# Side-chain preferences at a mixed strand, helix and loop site on a DUF2147 domain-containing protein

The target was a DUF2147 domain-containing protein from Phenylobacterium, and the binder was a minibinder of 74 residues. Every gain, loss or null result described here was estimated by computation, as were the structures; none was measured.

Target sequence: MGPLILAAGLALTLQGISAPDYEGIARDSLGAWSFTSGKIEGKGSVKTTSVGTLFDTPTPFNGNPTPVAWATHTVVFDCQAKTATFLSGANYAVGGALINAAQPAPAAPWTDYTSGFRAVAAEVCAMPQP

Starting binder sequence: LSDLPPAEIEEVLVFAAFNVRDPDGSGERERAYLYFIRVPRDVSDEEIERAVRQNLSQVRGVDPEAAEIRILRR

Co-folded model of the target and the binder:
């Protein structure tokens, strides 16, 4: 008797998906998607959230000679000054293996960054706060 | 959540890219989602894709069957 084999797989996977974890806002001309979690903290015009970059083709990024497929950062956006400060983060290889922690970067104007990241900054700054 | 022991749960990273129609019909905008999904190891890629398309079907202005879905990590 094999009494327990028929009910398992379908119910488990579908019950876990309610919303995406990251929303991709724009793709740049270099083939990278820029994402935000949309979970915003902060006061007034200063907003902190998680952002991500997904490369169509893994590429050197954030000083890594090992190609990065997906990278995340916690970023502080100053929506009035239009600057971004990169705090913590991580770089991941193809298949999801952690390469290293991403280096923080001091506040810099949005114009120092890609069109995809600038689109994320605009979207984050337009989002309502909790 | 599970009728079976969840002894071998994996976290699957799934990318979906799609177009979102503007509400006034003036155009479309390209968007993407990333999902981190905890599933039993024996769940098929086809089941995961179907669940993602079902989630996308709830998004206004998106044709879930036109979405490009890729499983980035299993």
């Amino acid at each position: 008797m094999g009494p327990l084999i028929l009910a398992a797989g379908l119910a488990l996977t579908l019950q876990g998906i309610s919303a995406p974890d990251y929303e991709g806002i724009a793709r740049d001309s270099l083939g990278a998607w820029s994402f935000t979690s949309g979970k915003i903290e902060g006061k007034g015009s200063v907003k902190t959230t998680s952002v991500g970059t997904l490369f169509d083709t893994p590429t050197p990024f954030n000083g890594n000679p090992t190609p990065v497929a997906w990278a995340t950062h916690t970023v502080v956006f100053d929506c009035q000054a239009k600057t971004a400060t990169f705090l913590s983060g991580a770089n991941y290889a193809v298949g999801g293996a952690l390469i290293n922690a991403a280096q923080p970067a001091p506040a810099a104007p949005w114009t120092d960054y890609t069109s995809g990241f600038r689109a994320v900054a605009a979207e984050v700054c337009a989002m309502p706060q909790p | 959540l599970s009728d079976l022991p969840p002894a071998e749960i994996e976290e699957v990273l799934v990318f979906a890219a799609f177009n979102v129609r503007d509400p006034d019909g003036s155009g479309e905008r390209e968007r993407a989602y990333l999902y981190f999904i905890r599933v039993p190891r024996d769940v098929s890629d086809e089941e995961i894709e179907r669940a993602v398309r079902q989630n996308l079907s709830q998004v206004r202005g998106v044709d879930p069957e036109a979405a490009e879905i890729r499983i980035l990590r299993r």

The site poses a mixed chemical problem. Target residues Tyr22, Trp33, Phe35, Leu54 and Trp70 offer a greasy, largely aromatic surface, which favors nonpolar partners. Beside it, strand residues Asp21, Tyr22 and Gly24 present backbone groups that need hydrogen-bonding partners. Acidic side chains (Glu23, Asp56, Glu123) lie close by, and the helix residues Leu10 and Leu14 and the loop around Ile17 to Pro20 form a further, mostly nonpolar patch.

The starting binder met this surface mainly with its second strand, residues 30 to 37. Ala32 and Leu34 made backbone hydrogen bonds to the target strand, while Phe15 covered Trp33, Phe35 and Leu54. Ala51 and Asn55, on the binder's first helix, faced Leu14 and the Ile17 loop. Each trial below was compared with the running best, which at first was this starting design.

## 1. p.Ala32Glu with p.Phe36Leu

Two mutations on the binder's second strand, p.Ala32Glu and p.Phe36Leu, were made together, and the predicted effect was strongly negative. The running best was kept. Ala32 had packed against the target's Trp33 and Phe35 and shared backbone hydrogen bonds with Gly24; Phe36 had lain on Asp21 and Tyr22. The model placed neither new side chain with confidence. A charged glutamate probably suits an aromatic surface poorly, but the pair cannot be separated.

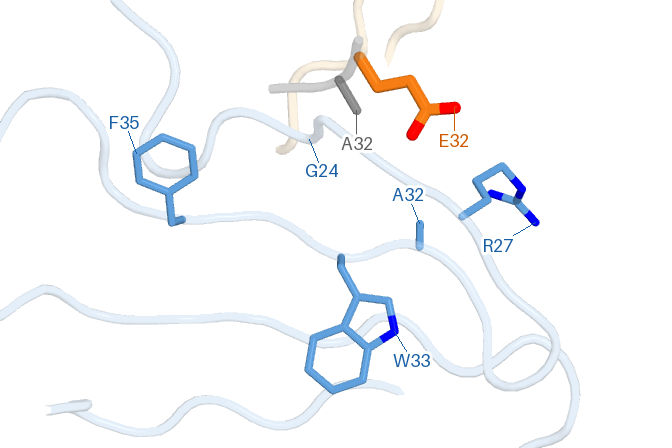
Close-up of p.Ala32Glu, with the old side chain in gray, the new one in orange and the target's Gly24, Arg27, Ala32, Trp33 and Phe35 in blue. Only one of the repeated predictions is pictured each time, with dashes for its possible hydrogen bonds; the description keeps to bonds found in a majority of the models.

## 2. p.Leu34Gln

For p.Leu34Gln, in the middle of the same binder strand, the predicted effect was negative, and the mutation was not carried forward. Leu34 had filled a pocket-like cluster of target residues Tyr22, Phe35 and Trp70 while its backbone bonded to Asp21 and Tyr22. The glutamine's position could not be modelled reliably. Its polar amide was likely a poor replacement for a nonpolar side chain among these rings.

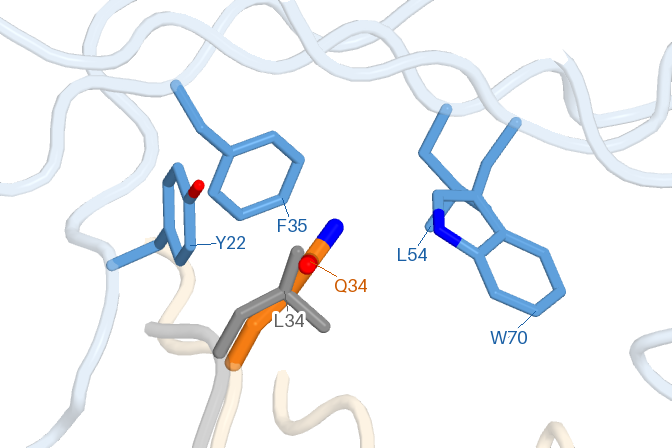
Close-up of p.Leu34Gln with the target's Tyr22, Phe35, Leu54 and Trp70.

## 3. p.Leu34Phe with p.Arg70Pro

This trial joined p.Leu34Phe to p.Arg70Pro, on the binder's third strand. The predicted effect was negative, so the running best stood. Phe34 kept the backbone bonds and the contacts with Tyr22 and Phe35, but exchanged Trp70 for Leu54. Arg70 had made only slight contact with Leu54 and Asp56, and Pro70 made none that lasted. The binder shifted: Phe15 and Ala32 lost Phe35, although Arg31 gained a salt bridge with the target's Glu23. The larger ring may have disturbed the packing, but the proline could also have contributed.

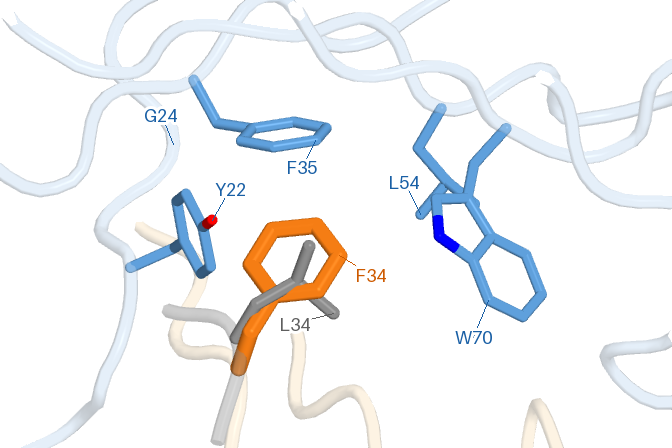
Close-up of p.Leu34Phe with the target's Tyr22, Gly24, Phe35, Leu54 and Trp70.

## 4. p.Ala51Ile

The mutation p.Ala51Ile, on the binder's first helix, had a neutral predicted effect and was not adopted. Ala51 had rested on the target's Leu14; the larger isoleucine reached Ile17 as well, and binder Glu30 gained a salt bridge with Arg27. These extra contacts suggest an improvement that the prediction did not show, and the contacts alone do not explain why.

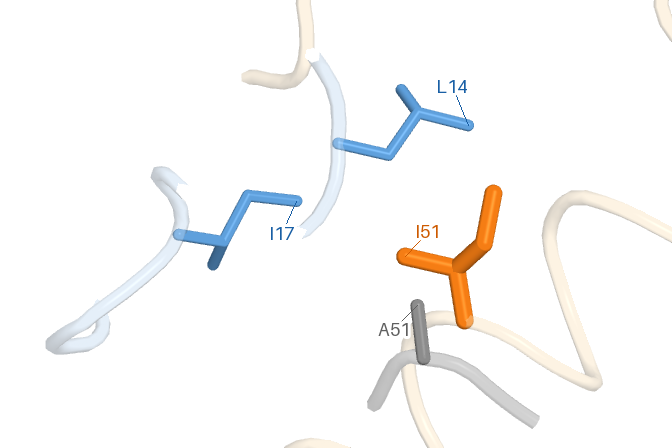
Close-up of p.Ala51Ile with the target's Leu14 and Ile17.

## 5. p.Leu72Gln

With p.Leu72Gln, on the binder's third strand, the predicted effect was strongly positive, and the mutated design became the running best. Leu72 had packed on the target's Leu54, whereas Gln72 only grazed Val94 and Gly95. Neighboring Arg73 lost Gly96, while on the helix Ala51 gained Ile17 and Asn55 gained Ser18. These modest exchanges do not account for so large an effect. They show only that the Leu72 contact was dispensable in the model.

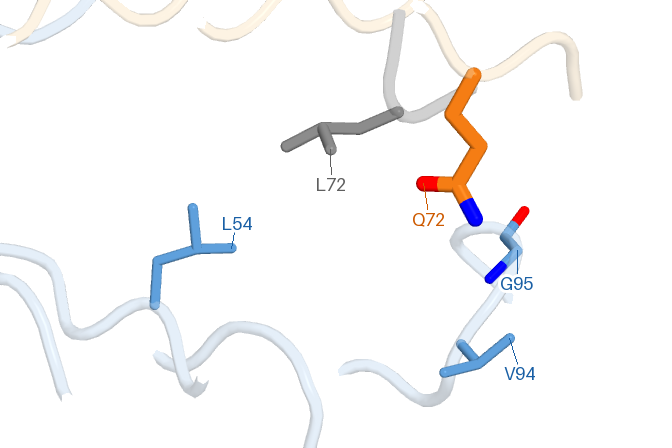
Close-up of p.Leu72Gln with the target's Leu54, Val94 and Gly95.

## 6. p.Arg31Phe

When p.Arg31Phe was introduced on the second strand, the predicted effect was strongly negative, leaving the running best in place. The side chain of Arg31 had hydrogen-bonded to the backbone of the target's Ile25, in a neighborhood that includes the acidic Glu23 and Glu123. No trustworthy placement was obtained for Phe31. Phenylalanine can neither form that side-chain hydrogen bond nor offer a positive charge, which is a likely reason for the loss.

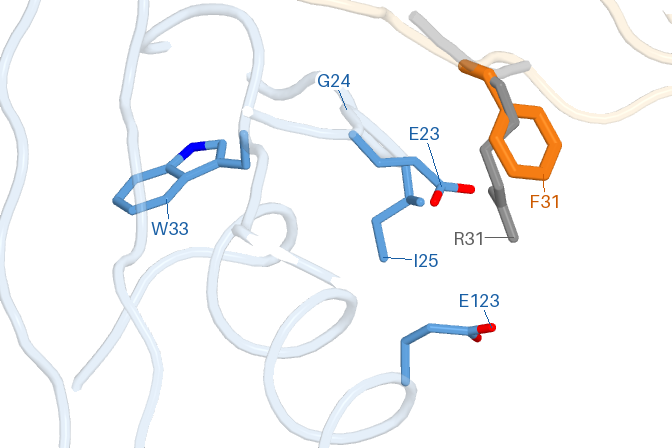
Close-up of p.Arg31Phe with the target's Glu23, Gly24, Ile25, Trp33 and Glu123.

## 7. p.Leu1Phe with p.Tyr35Met

Here p.Leu1Phe, at the binder's first residue, accompanied p.Tyr35Met on the second strand; the predicted effect was strongly negative, and neither was retained. Residue 1 had no steady target contact before or after. Tyr35 had covered Ile17, Ala19 and Pro20, but Met35 held only Ile17. The pose moved, Phe36 lost Tyr22 and Trp70, and Ala51 lost Ile17. Loss of the aromatic ring beside the loop plausibly mattered, though the paired design does not prove it.

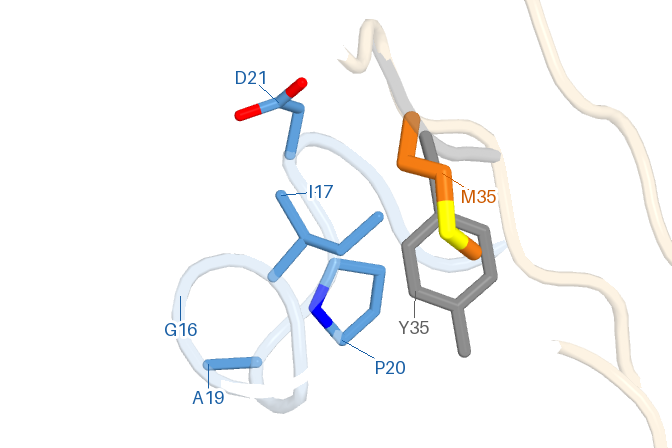
Close-up of p.Tyr35Met with the target's Gly16, Ile17, Ala19, Pro20 and Asp21.

## 8. p.Leu1Gln with p.Ile48Glu

The mutations p.Leu1Gln and p.Ile48Glu were tried together, the second on the binder's first helix. The predicted effect was strongly negative, and the running best did not change. Leu1 had no steady partner on the target, and Ile48 touched Leu14 only lightly. Neither replacement was confidently placed. A charged glutamate near nonpolar Leu14 may have been unfavorable, but such a light contact hardly explains the size of the drop.

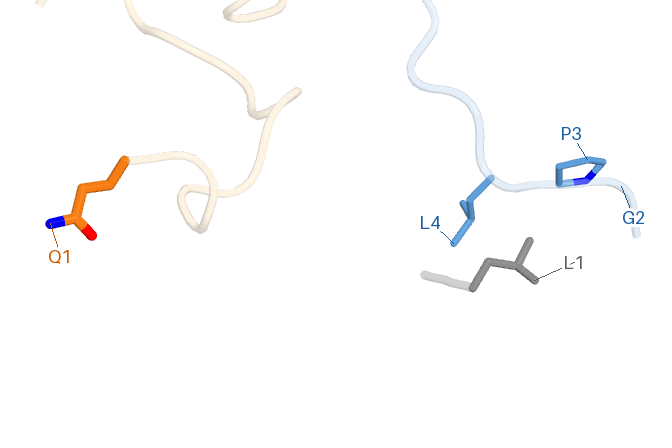
Close-up of p.Leu1Gln, with the variant laid onto the earlier design's pose, near the target's Gly2, Pro3 and Leu4.

## 9. p.Glu30His with p.Asn55Gln

One mutation at the start of the second strand, p.Glu30His, was combined with one on the helix, p.Asn55Gln. The predicted effect was strongly negative, and both were set aside. Glu30 had packed on the target's Trp33. Asn55 had touched Ile17 and Ser18, with its side chain hydrogen-bonded to the backbone of Ile17. The model gave no dependable view of either new side chain. Glutamine keeps the amide but is longer, so size may have counted there; the share due to histidine is unknown.

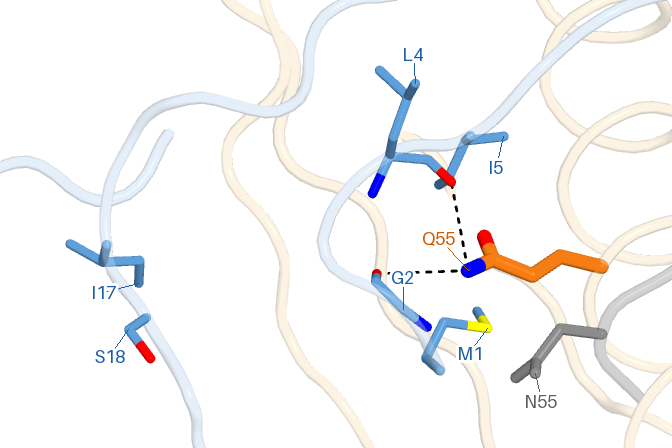
Close-up of p.Asn55Gln with the target's Met1, Gly2, Leu4, Ile5, Ile17 and Ser18.

## 10. p.Ala32Gly with p.Ile37Tyr

Both p.Ala32Gly and p.Ile37Tyr fell on the second strand, and their joint predicted effect was strongly negative. The running best remained as before. Ala32 had contacted the target's Trp33 and Phe35, and Ile37 had contacted Gly16 and Ile17. The new contacts could not be read with confidence. Glycine removes the small nonpolar side chain that faced the two rings, a possible cause, but the bulkier tyrosine may equally have been responsible.

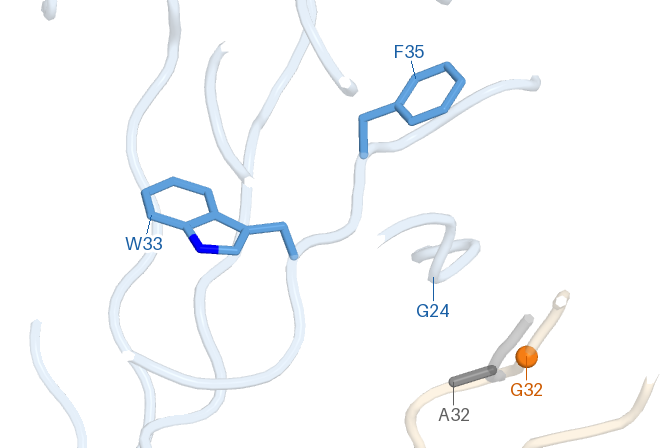
Close-up of p.Ala32Gly with the target's Gly24, Trp33 and Phe35.

## 11. p.Arg31Tyr

A second replacement at this position, p.Arg31Tyr, again had a strongly negative predicted effect and was not kept. The mutation removed the arginine whose side chain bonded to the backbone of the target's Ile25, and Tyr31 had no reliable placement. Tyrosine, unlike phenylalanine, can form hydrogen bonds through its side chain. Since both failed in the model, the missing positive charge is the simpler shared explanation.

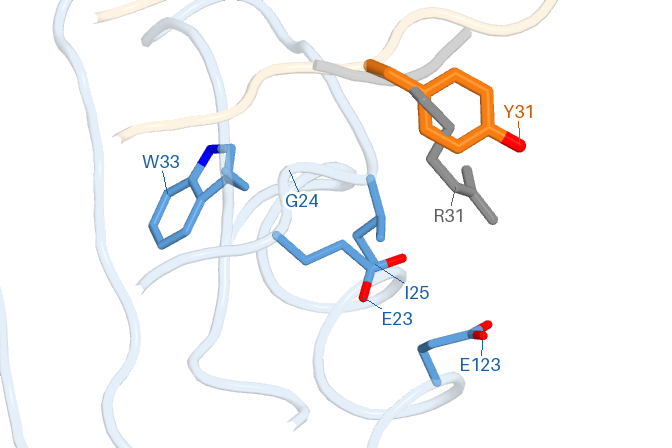
Close-up of p.Arg31Tyr with the target's Glu23, Gly24, Ile25, Trp33 and Glu123.

## 12. p.Ala32Thr with p.Tyr33Glu

Adjacent mutations p.Ala32Thr and p.Tyr33Glu gave a strongly negative predicted effect, and the running best was retained. Ala32 had its usual place against Trp33 and Phe35, while Tyr33 had packed on the target's Pro20 and Glu23. Neither substitute was modelled with confidence. Glu33 would bring a negative charge toward the target's own Glu23, a probable source of repulsion, though threonine's part cannot be excluded.

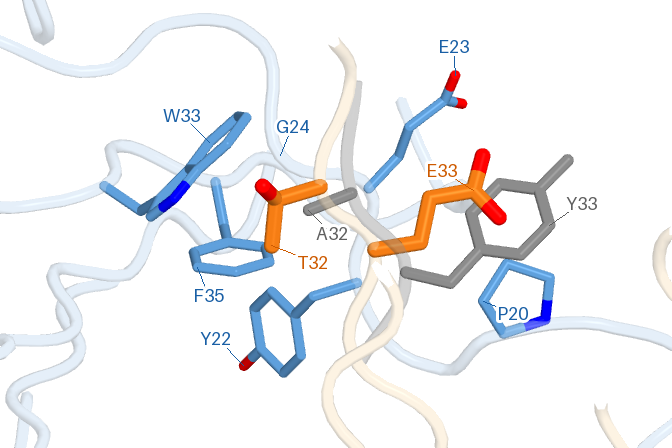
Close-up of p.Ala32Thr and p.Tyr33Glu, with the variant laid onto the earlier design's pose, near the target's Pro20, Tyr22, Glu23, Gly24, Trp33 and Phe35.

## 13. p.Ala51Trp with p.Asn55Leu

Two helix mutations, p.Ala51Trp and p.Asn55Leu, had a positive predicted effect together, and both were carried forward in a new running best. Trp51 packed on the same target residues as Ala51, Leu14 and Ile17, but with a much larger nonpolar surface. Leu55 gave up the hydrogen bond to Ile17's backbone and only brushed Ile17 and Ser18. Binder Ile37 gained Leu14. The added nonpolar bulk plausibly suited this patch, but the benefit belongs to the pair.

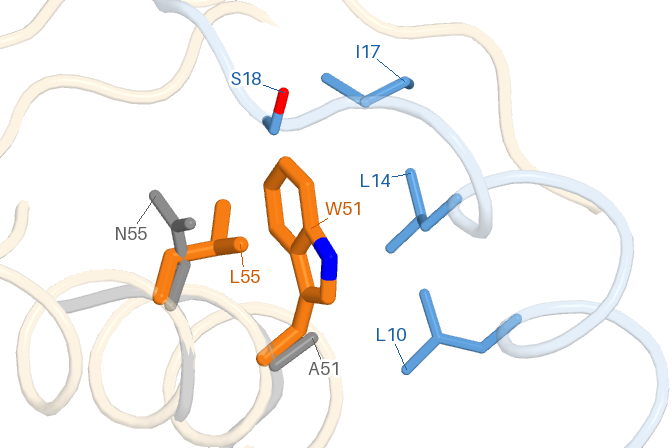
Close-up of p.Ala51Trp and p.Asn55Leu with the target's Leu10, Leu14, Ile17 and Ser18.

## 14. p.Arg70Tyr

On the third strand, p.Arg70Tyr had a negative predicted effect and was not accepted. In the running best, Arg70 formed a salt bridge with the target's Asp56; Tyr70 made no steady contact. The likely reason is charge: tyrosine cannot replace arginine's ionic partnership with an aspartate.

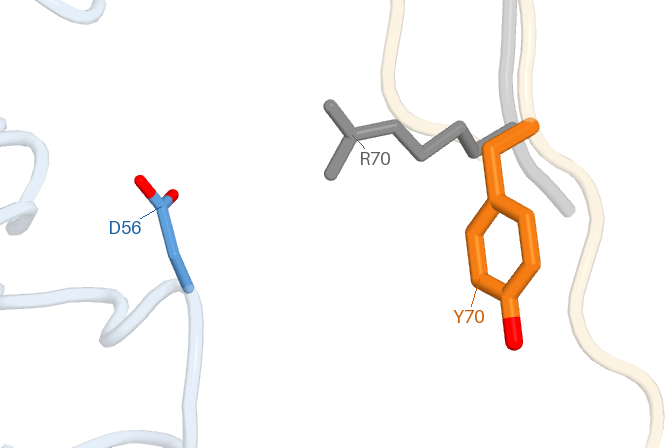
Close-up of p.Arg70Tyr with the target's Asp56.

## 15. p.Arg38Ser

The predicted effect of p.Arg38Ser, at the end of the second strand, was neutral, and the running best was left unaltered. Arg38 had only skimmed the target's Thr13, and Ser38 had no lasting contact. With so little interaction to lose, a small effect is unsurprising.

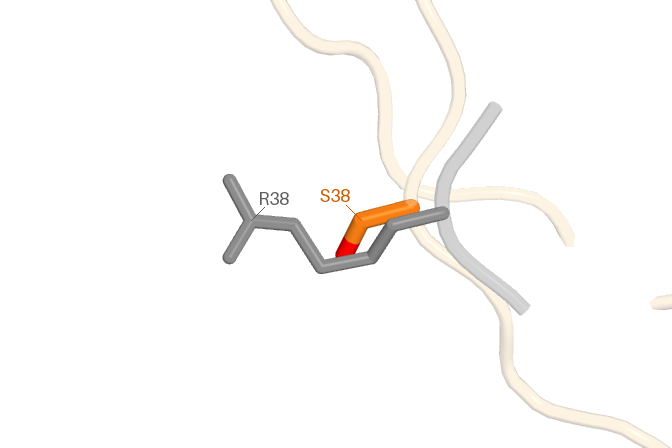
Close-up of p.Arg38Ser, where no target residue is close enough to be drawn.

## 16. p.Leu34Phe

Tested alone on the newer background, p.Leu34Phe had a strongly negative predicted effect and was not taken up. As in its earlier pairing, Phe34 preserved the backbone bonds, Tyr22 and Phe35, but traded Trp70 for Leu54. Phe15 and Ala32 again lost Phe35. Binder Leu13 gained Trp70 and Arg31 gained a salt bridge with Glu23, yet these did not compensate in the prediction. The larger ring probably disrupted neighboring nonpolar packing, and here no second mutation shared the blame.

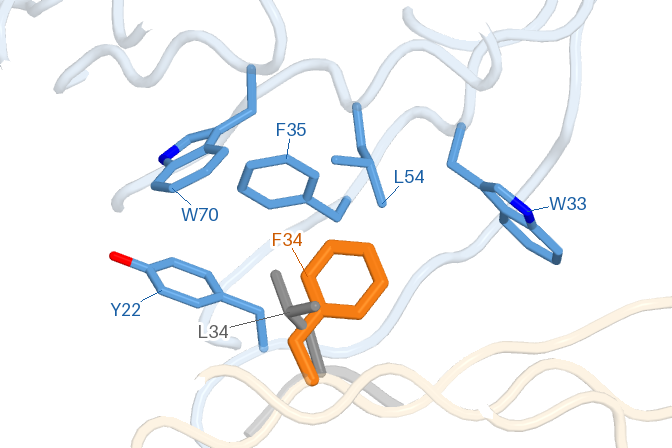
Close-up of p.Leu34Phe with the target's Tyr22, Trp33, Phe35, Leu54 and Trp70.

## 17. p.Glu30Leu with p.Arg74Gln

The last trial combined p.Glu30Leu with p.Arg74Gln, near the binder's end. The predicted effect was strongly negative, and the running best was unchanged. Glu30 had packed on the target's Trp33 and Arg74 on Gly95; neither new side chain was placed with confidence. Leucine might have been expected to tolerate Trp33, so the contacts do not explain the result, nor can the two mutations be told apart.

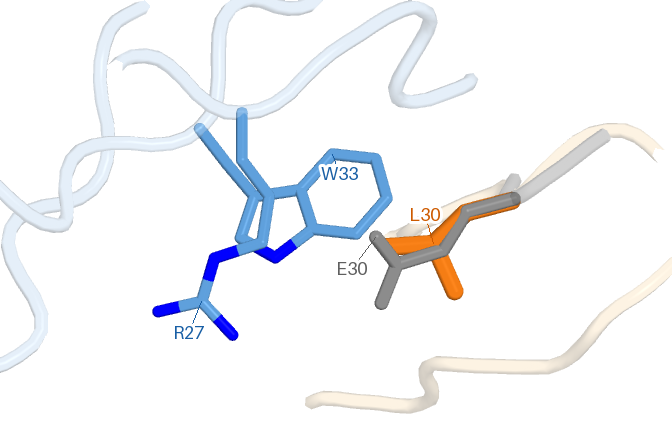
Close-up of p.Glu30Leu, with the variant laid onto the earlier design's pose, near the target's Arg27 and Trp33.

## Final design

The overall best was the design from trial 13, carrying p.Leu72Gln, p.Ala51Trp and p.Asn55Leu. Relative to the start, the predicted effect of the three together was strongly positive, and the interface was modelled with confidence.

Final binder sequence: LSDLPPAEIEEVLVFAAFNVRDPDGSGERERAYLYFIRVPRDVSDEEIERWVRQLLSQVRGVDPEAAEIRIQRR

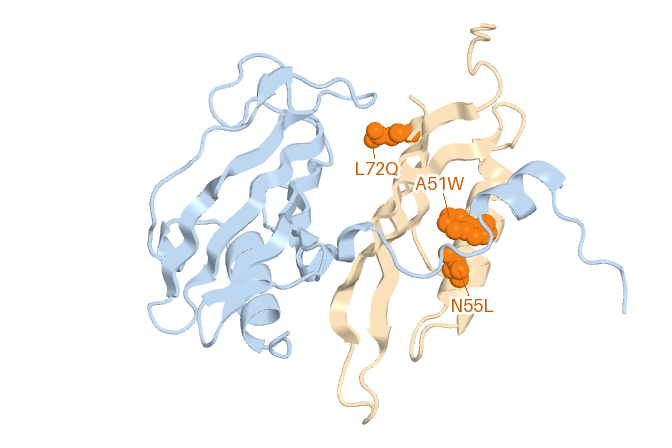
The whole final complex, with the target in pale blue, the binder in pale orange and the side chains that differ from the start as orange spheres.

## What this target wants from a binder

The predictions favored a second strand that keeps its backbone bonds to Asp21, Tyr22 and Gly24 while fitting the aromatic surface closely. Position 34 carried the clearest lesson: leucine was preferred, with polar glutamine and bulkier phenylalanine both disfavored. At position 32, alanine outlasted glutamate, glycine and threonine, which points to a small nonpolar side chain, although each was tested with a partner. Phe15 covered the same surface but was never varied.

Positive charge was favored at two positions. Arg31 bonded to the backbone of Ile25 and, in the final model, also formed a salt bridge with Glu123; two uncharged aromatics were poor substitutes. Arg70 paired with Asp56, and tyrosine there was unfavorable.

Beside the loop, the predictions favored tyrosine at 33 and 35, but the evidence comes from paired mutations. The same caution applies to keeping Glu30, Phe36 and Arg74. On the helix, tryptophan at 51 with leucine at 55 was favored against Leu14 and Ile17; isoleucine at 51 alone was neutral. Glutamine was favored at 72 for reasons the contacts leave open, and position 38 tolerated serine.

The predictions therefore advise against placing negative charge near Glu23, oversized rings at 34, or uncharged replacements at 31 and 70.